A tyrosine on a beta strand marks this site, amid further strands and a long tail that mixes greasy and acidic side chains. The target is a DNA replication complex GINS family protein from a Nitrososphaeria archaeon.

Target sequence: MSGEVSIYELVYELWRIENSTDELGKLPEGFEEKLREYFSRLKSYLRISDKMMLSTSLREAEVDAVSKLVQSLFEIRLAKIIRAVESGSYPETMSGFEKNIYMSLHRILTEHRKYVESIIMATSYSGWNIIESNYDVVCFQQDFPQIVGEDLKTYGPFKKGDIAVLPKANAQTLVVKGLVYRITIMTPELGEE

Starting minibinder, 63 residues: MTKEEKEAYLKAIADPDLTEEEREELAKAFLADAAQENGGKITAKELEELLQEMADYMEAYMQ

Every structure here is computed, and each effect on binding reflects how a prediction rates the interface, not a measurement.

Residues numbered up to 63 below are the binder's, and all higher numbers are the target's. The binder's second helix lies across target Tyr135, the following loop pairs its backbone with target Gly156, Ile163 and Val165, and the third helix meets the tail near Pro188. Each mutant is compared with the parent, the best design so far.

The first mutant is Leu31Phe, at a second-helix leucine resting on target Ile185. Predicted binding stays about the same. The ring also rests on Ile185, and although binder Leu47 and Met54 gain tail contacts, either hydrophobic residue seems adequate. The starting design remains the parent.

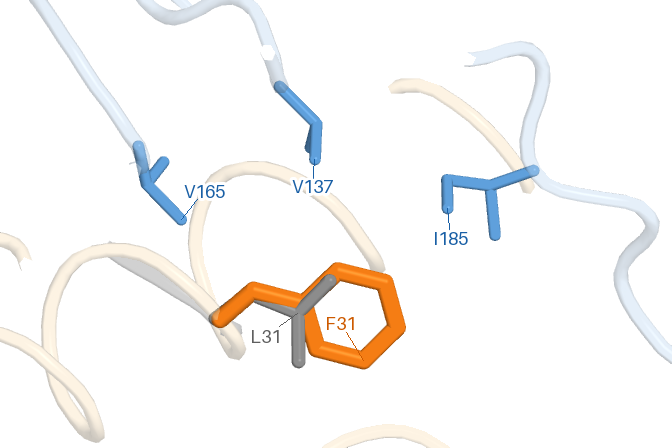
Leu31Phe beside Val137, Val165 and Ile185, with the old side chain gray, the new one orange and target residues blue. Only one of the repeated predictions is pictured each time, with dashes for its possible hydrogen bonds; the description keeps to bonds found in a majority of the models.

In Gly40Pro + Ala55Leu, the loop glycine has a backbone hydrogen bond with target Val165, and the third-helix alanine touches Pro188. The mutant is predicted to bind far worse and is dropped. No reliable pose emerges. Proline lacks an amide hydrogen and restricts the backbone, so it could spoil the pairing, though the larger leucine may also contribute.

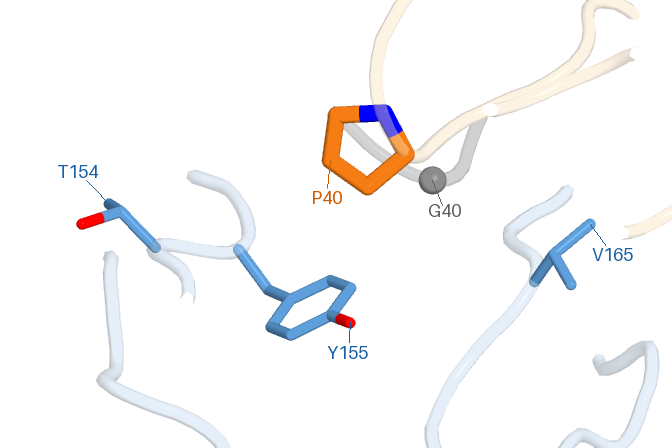
Gly40Pro with target Thr154, Tyr155 and Val165.

Ala27Tyr + Gly39Ala changes an alanine that grazes target Ile185 and Thr187 and a glycine bonded to the backbone of Gly156. Little change in binding is expected, and the parent stays. Tyr27 settles on Ile185, while Ala39 keeps the backbone bond and touches Tyr155. Contacts lost earlier in the second helix may offset these gains.

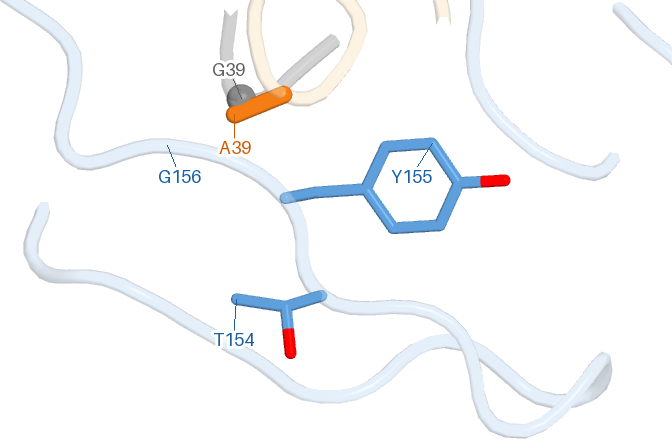
Gly39Ala with target Thr154, Tyr155 and Gly156.

Leu26Tyr replaces a second-helix leucine lying against target Ile131. The prediction is essentially unchanged, so the replacement is not kept. Tyrosine meets the same isoleucine while binder Glu22 loses it, suggesting that extra bulk adds little here.

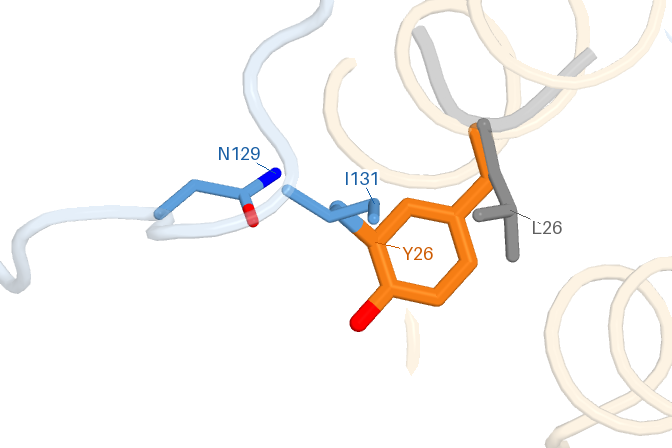
Leu26Tyr near target Asn129 and Ile131.

Glu20Phe alters a second-helix glutamate that sits close to another negative charge, target Glu189. This replacement is expected to help, and the mutant becomes the parent. Phe20 lies against Met186, Thr187 and Pro188, and binder Arg23 and Met58 also reach Met186. The likely benefit is twofold: a repulsion disappears, and the ring covers a largely nonpolar stretch of tail.

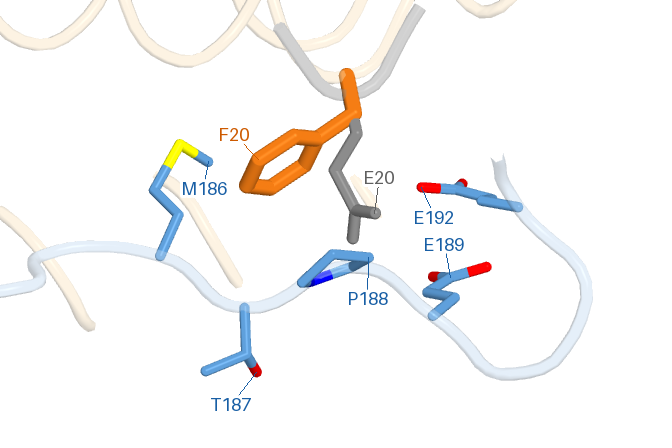
Glu20Phe with target Met186, Thr187, Pro188 and Glu189.

Phe20Tyr + Lys28His changes that ring along with a second-helix lysine that forms a salt bridge to target Asp136. Predicted binding is much worse, and both are discarded. The binder shifts, with Tyr20 against Glu189 and His28 against Tyr135. A shorter, mostly neutral histidine is a poor substitute in a salt bridge, and the added hydroxyl may disturb the tail packing, but their effects cannot be separated.

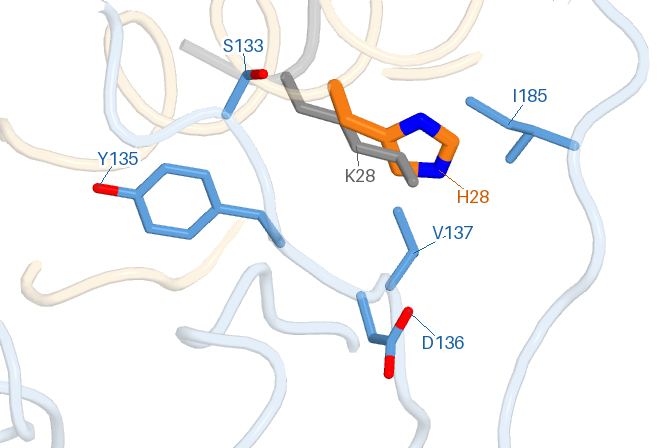
Lys28His with target Tyr135, Asp136 and Val137.

Glu22Gln + Glu25Arg replaces two second-helix glutamates. Both touch target Ile131, and Glu25 also hydrogen bonds to Ser133 and pairs with Lys168. The mutant is predicted to bind better and takes over as parent. In a shifted pose, Gln22 only brushes Asn100, Arg25 lies on Asn134, and binder Lys28 and Ala32 gain packing on Tyr135 and Val165. With several polar bonds lost, the contacts offer no clear explanation, though the helix may sit better overall.

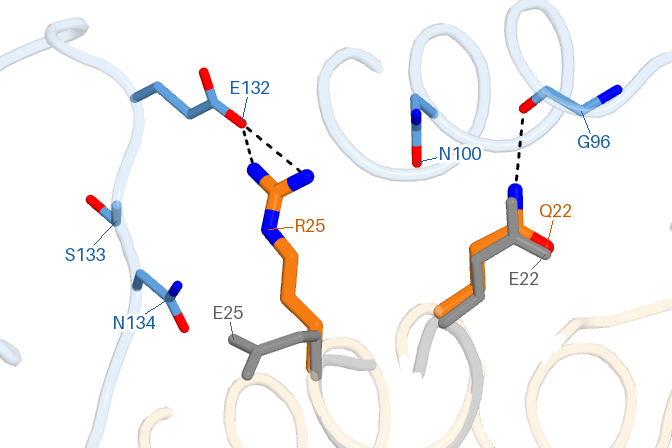
Glu22Gln + Glu25Arg near target Asn100, Glu132, Ser133 and Asn134, with the old binder laid onto the new pose.

Ile42Trp enlarges a loop residue that both packs against target Ile163 and bonds to its backbone. It is expected to hurt badly and is rejected. The binder has no dependable placement, probably because the bulky indole cannot fit where the backbones must lie close together.

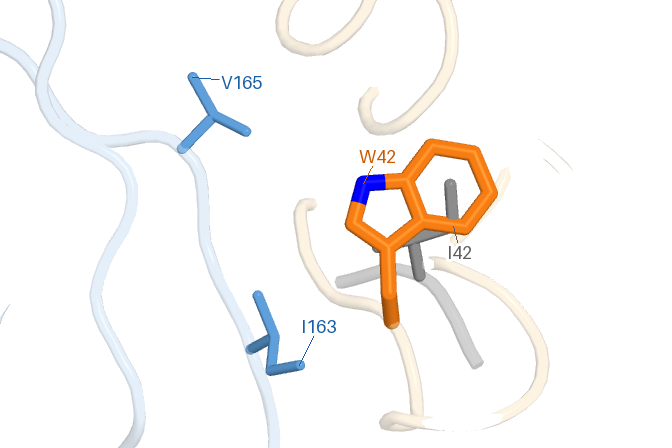
Ile42Trp with target Ile163 and Val165.

Glu5Asp shortens a first-helix glutamate that touches target Thr110 and forms a salt bridge with Arg113. Binding is predicted to be much the same, and the parent is retained. Aspartate makes no lasting contact, which suggests that this outlying bridge contributes little.

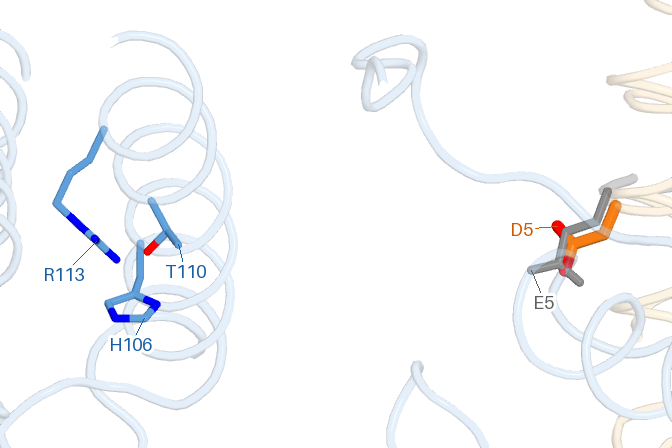
Glu5Asp near target His106, Thr110 and Arg113.

Also in the first helix, Tyr9Trp replaces a ring resting on target His106. Again no real change is predicted, and the replacement is left behind. Tryptophan finds no steady partner, another sign that this helix is peripheral.

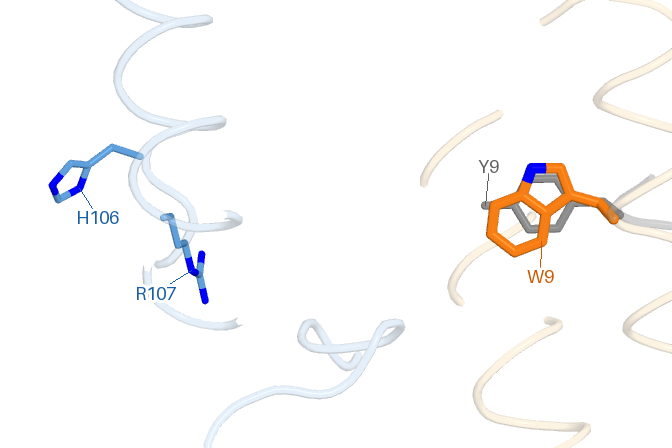
Tyr9Trp near target His106 and Arg107.

In Arg25Pro + Lys41Arg, the arginine starts on target Asn134, while the loop lysine lies on Phe158 and hydrogen bonds to the backbone of Pro157. The pair is expected to hurt greatly and is set aside. Pro25 touches Ile131 and Ser133, Arg41 keeps Phe158 but loses the hydrogen bond, and the shifted binder's Phe20 leaves Met186 and Pro188. Proline may distort the helix, although the loop replacement could share the blame.

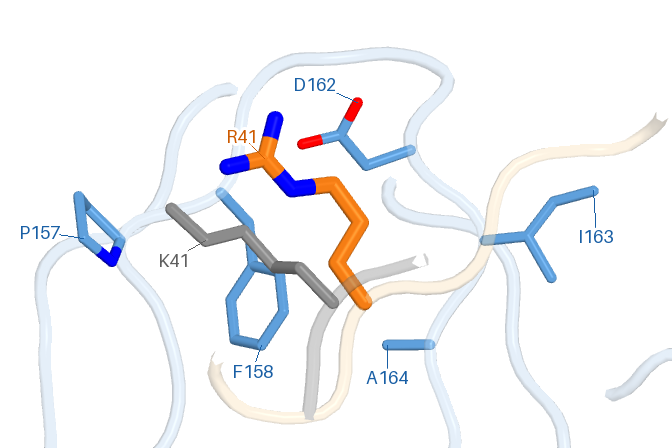
Lys41Arg with target Pro157, Phe158 and Asp162.

Arg25Ile + Ala29Arg removes the same arginine from target Asn134 and replaces a nearby alanine that skims Arg107 and Tyr135. Predicted binding holds level, so the parent stands. Ile25 hardly reaches Asn134, but Arg29 hydrogen bonds to it and to the backbone of Glu132 and Ser133. The new arginine may be compensating for the old one from a helical turn away.

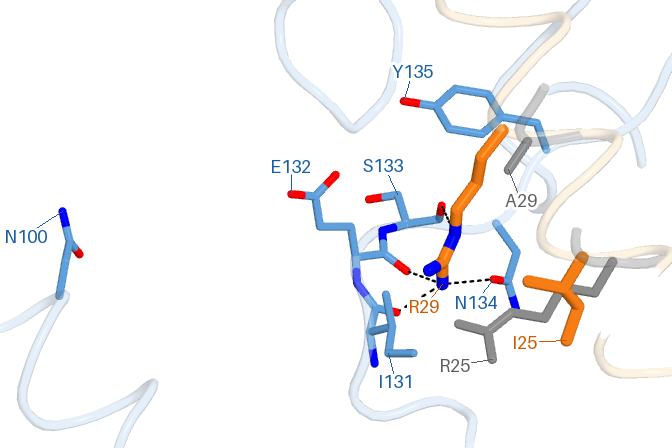
Arg25Ile + Ala29Arg with target Glu132, Ser133, Asn134 and Tyr135.

Phe20Leu + Asp33Leu replaces the ring on target Met186, Thr187 and Pro188, plus a second-helix aspartate paired with Arg107 but close to Glu111. This mutant is predicted to bind worse and is not kept. The pose moves, leaving Leu20 on Glu193 and Leu33 on Ile130. Leucine may cover the tail less well than phenylalanine, though the lost salt bridge could matter too.

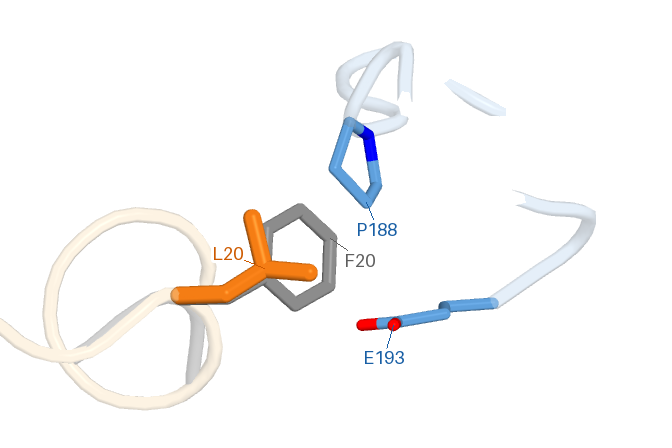
Phe20Leu with target Pro188 and Glu193, the old binder laid onto the new pose.

Arg25Glu + Lys28Gln changes the arginine on target Asn134 and the lysine that lies on Tyr135 and pairs with Asp136. A large loss of binding is predicted, and the parent stays. No trustworthy pose is found. Glutamate served at position 25 in earlier parents, so suspicion falls on losing Lys28, or on the combined loss of positive charge near acidic Glu132 and Asp136.

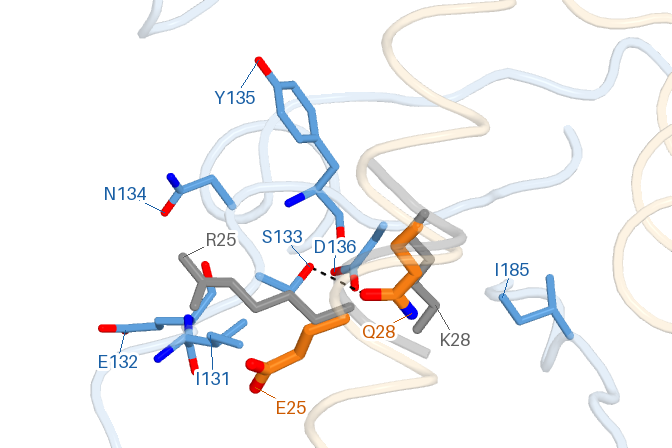
Arg25Glu + Lys28Gln with target Glu132, Asn134, Tyr135 and Asp136.

Ala8Met + Met58Arg changes a first-helix alanine that just reaches target His106 and a third-helix methionine with no stable contact in this parent. Together they are expected to help, and the mutant becomes the parent. Arg58 forms salt bridges with Glu189 and Glu192, whereas Met8 holds no steady contact. Charge pairing with the tail is the likelier cause, though neither replacement is tested alone.

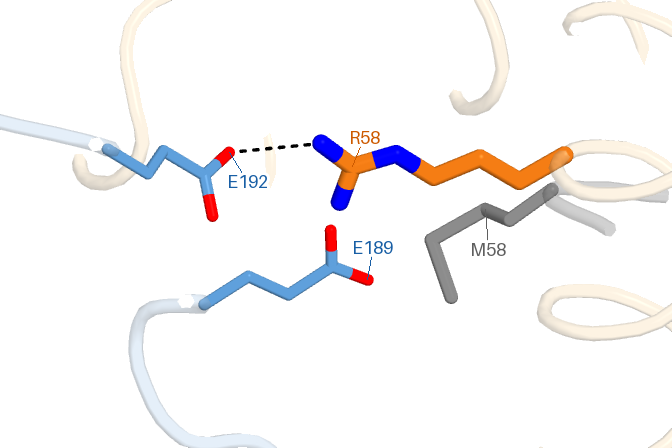
Met58Arg with target Glu189 and Glu192.

In Ala27Asp + Gly40Lys, the alanine now rests on target Met186, and the glycine still bonds to the backbone of Val165. The mutant is predicted to bind far worse and is abandoned. Its placement is too uncertain to read contacts from. Aspartate would put a charge against a greasy residue, and lysine may crowd the loop or disfavor a backbone shape that glycine allows.

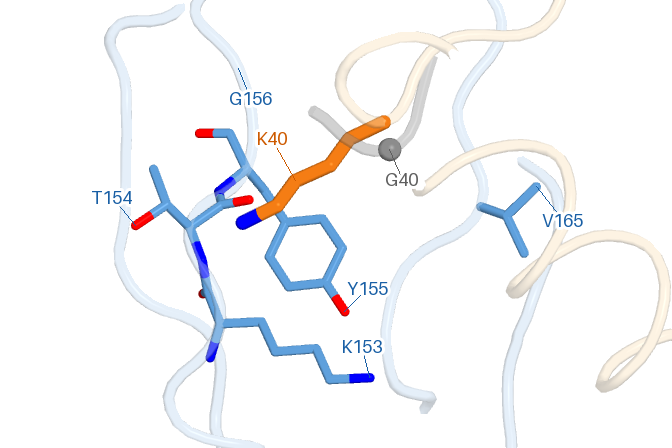
Gly40Lys near target Tyr155, Gly156 and Val165, with the mutant laid onto the earlier design's pose.

Gly39Asp replaces the neighboring glycine, whose backbone bonds to target Gly156. It is expected to make little difference and is not adopted. Asp39 keeps that bond, as alanine did, and binder Lys41 gains a contact with Asp162. This position apparently has room for a small side chain.

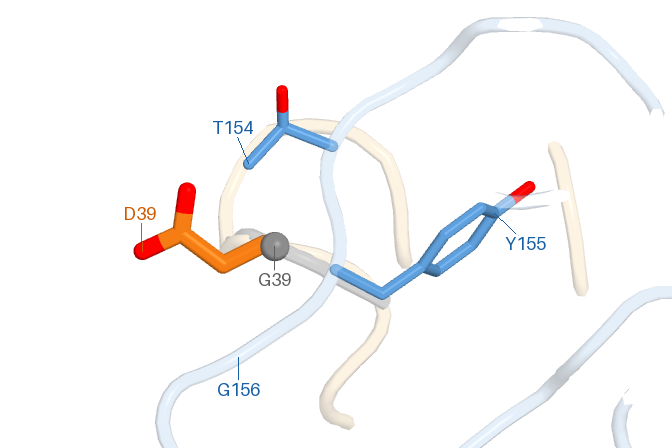
Gly39Asp with target Thr154, Tyr155 and Gly156.

The best design overall carries Ala8Met + Glu20Phe + Glu22Gln + Glu25Arg + Met58Arg. It is predicted to bind far better than the start, with a confidently modelled interface.

Final sequence: MTKEEKEMYLKAIADPDLTFEQRERLAKAFLADAAQENGGKITAKELEELLQEMADYREAYMQ

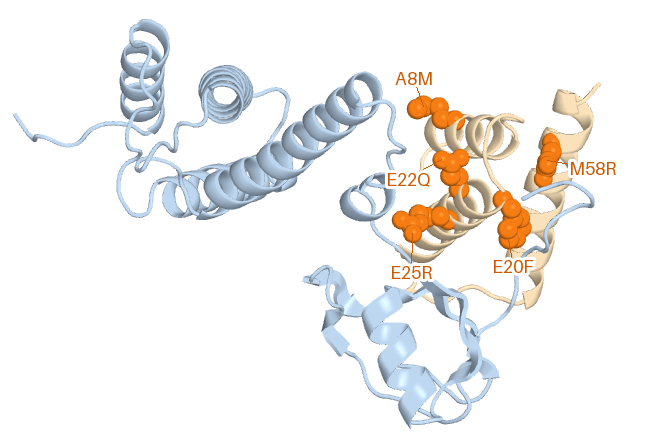
The whole final complex, with the target pale blue, the binder pale orange and side chains that differ from the start as orange spheres.

The predictions favor a binder that combines backbone pairing with hydrophobic and charged contacts. Binder loop residues 39 to 42 bond to target Gly156, Pro157, Ile163 and Val165, and do best with Gly40, Lys41 and Ile42 intact, while position 39 tolerates alanine or aspartate. The target's tail, from Ile185 to Pro188, suits nonpolar partners: phenylalanine at binder position 20, the best-supported single gain, and leucine or phenylalanine at 31. Binder Ala32 sits against target Tyr135 and Val165.

Around these, the favored charges are positive. In the final model, binder Lys28 pairs with target Asp136, Arg25 with Glu132, and Arg58 with Glu189 and Glu192, the latter also met by Arg23. The first helix seems to matter little.

The predictions argue against an acid at binder position 20 and tryptophan at 42. Less certainly, since each comes paired with another replacement, they also disfavor giving up Phe20, Lys28 or Gly40, placing proline in the second helix, or setting an acid against target Met186.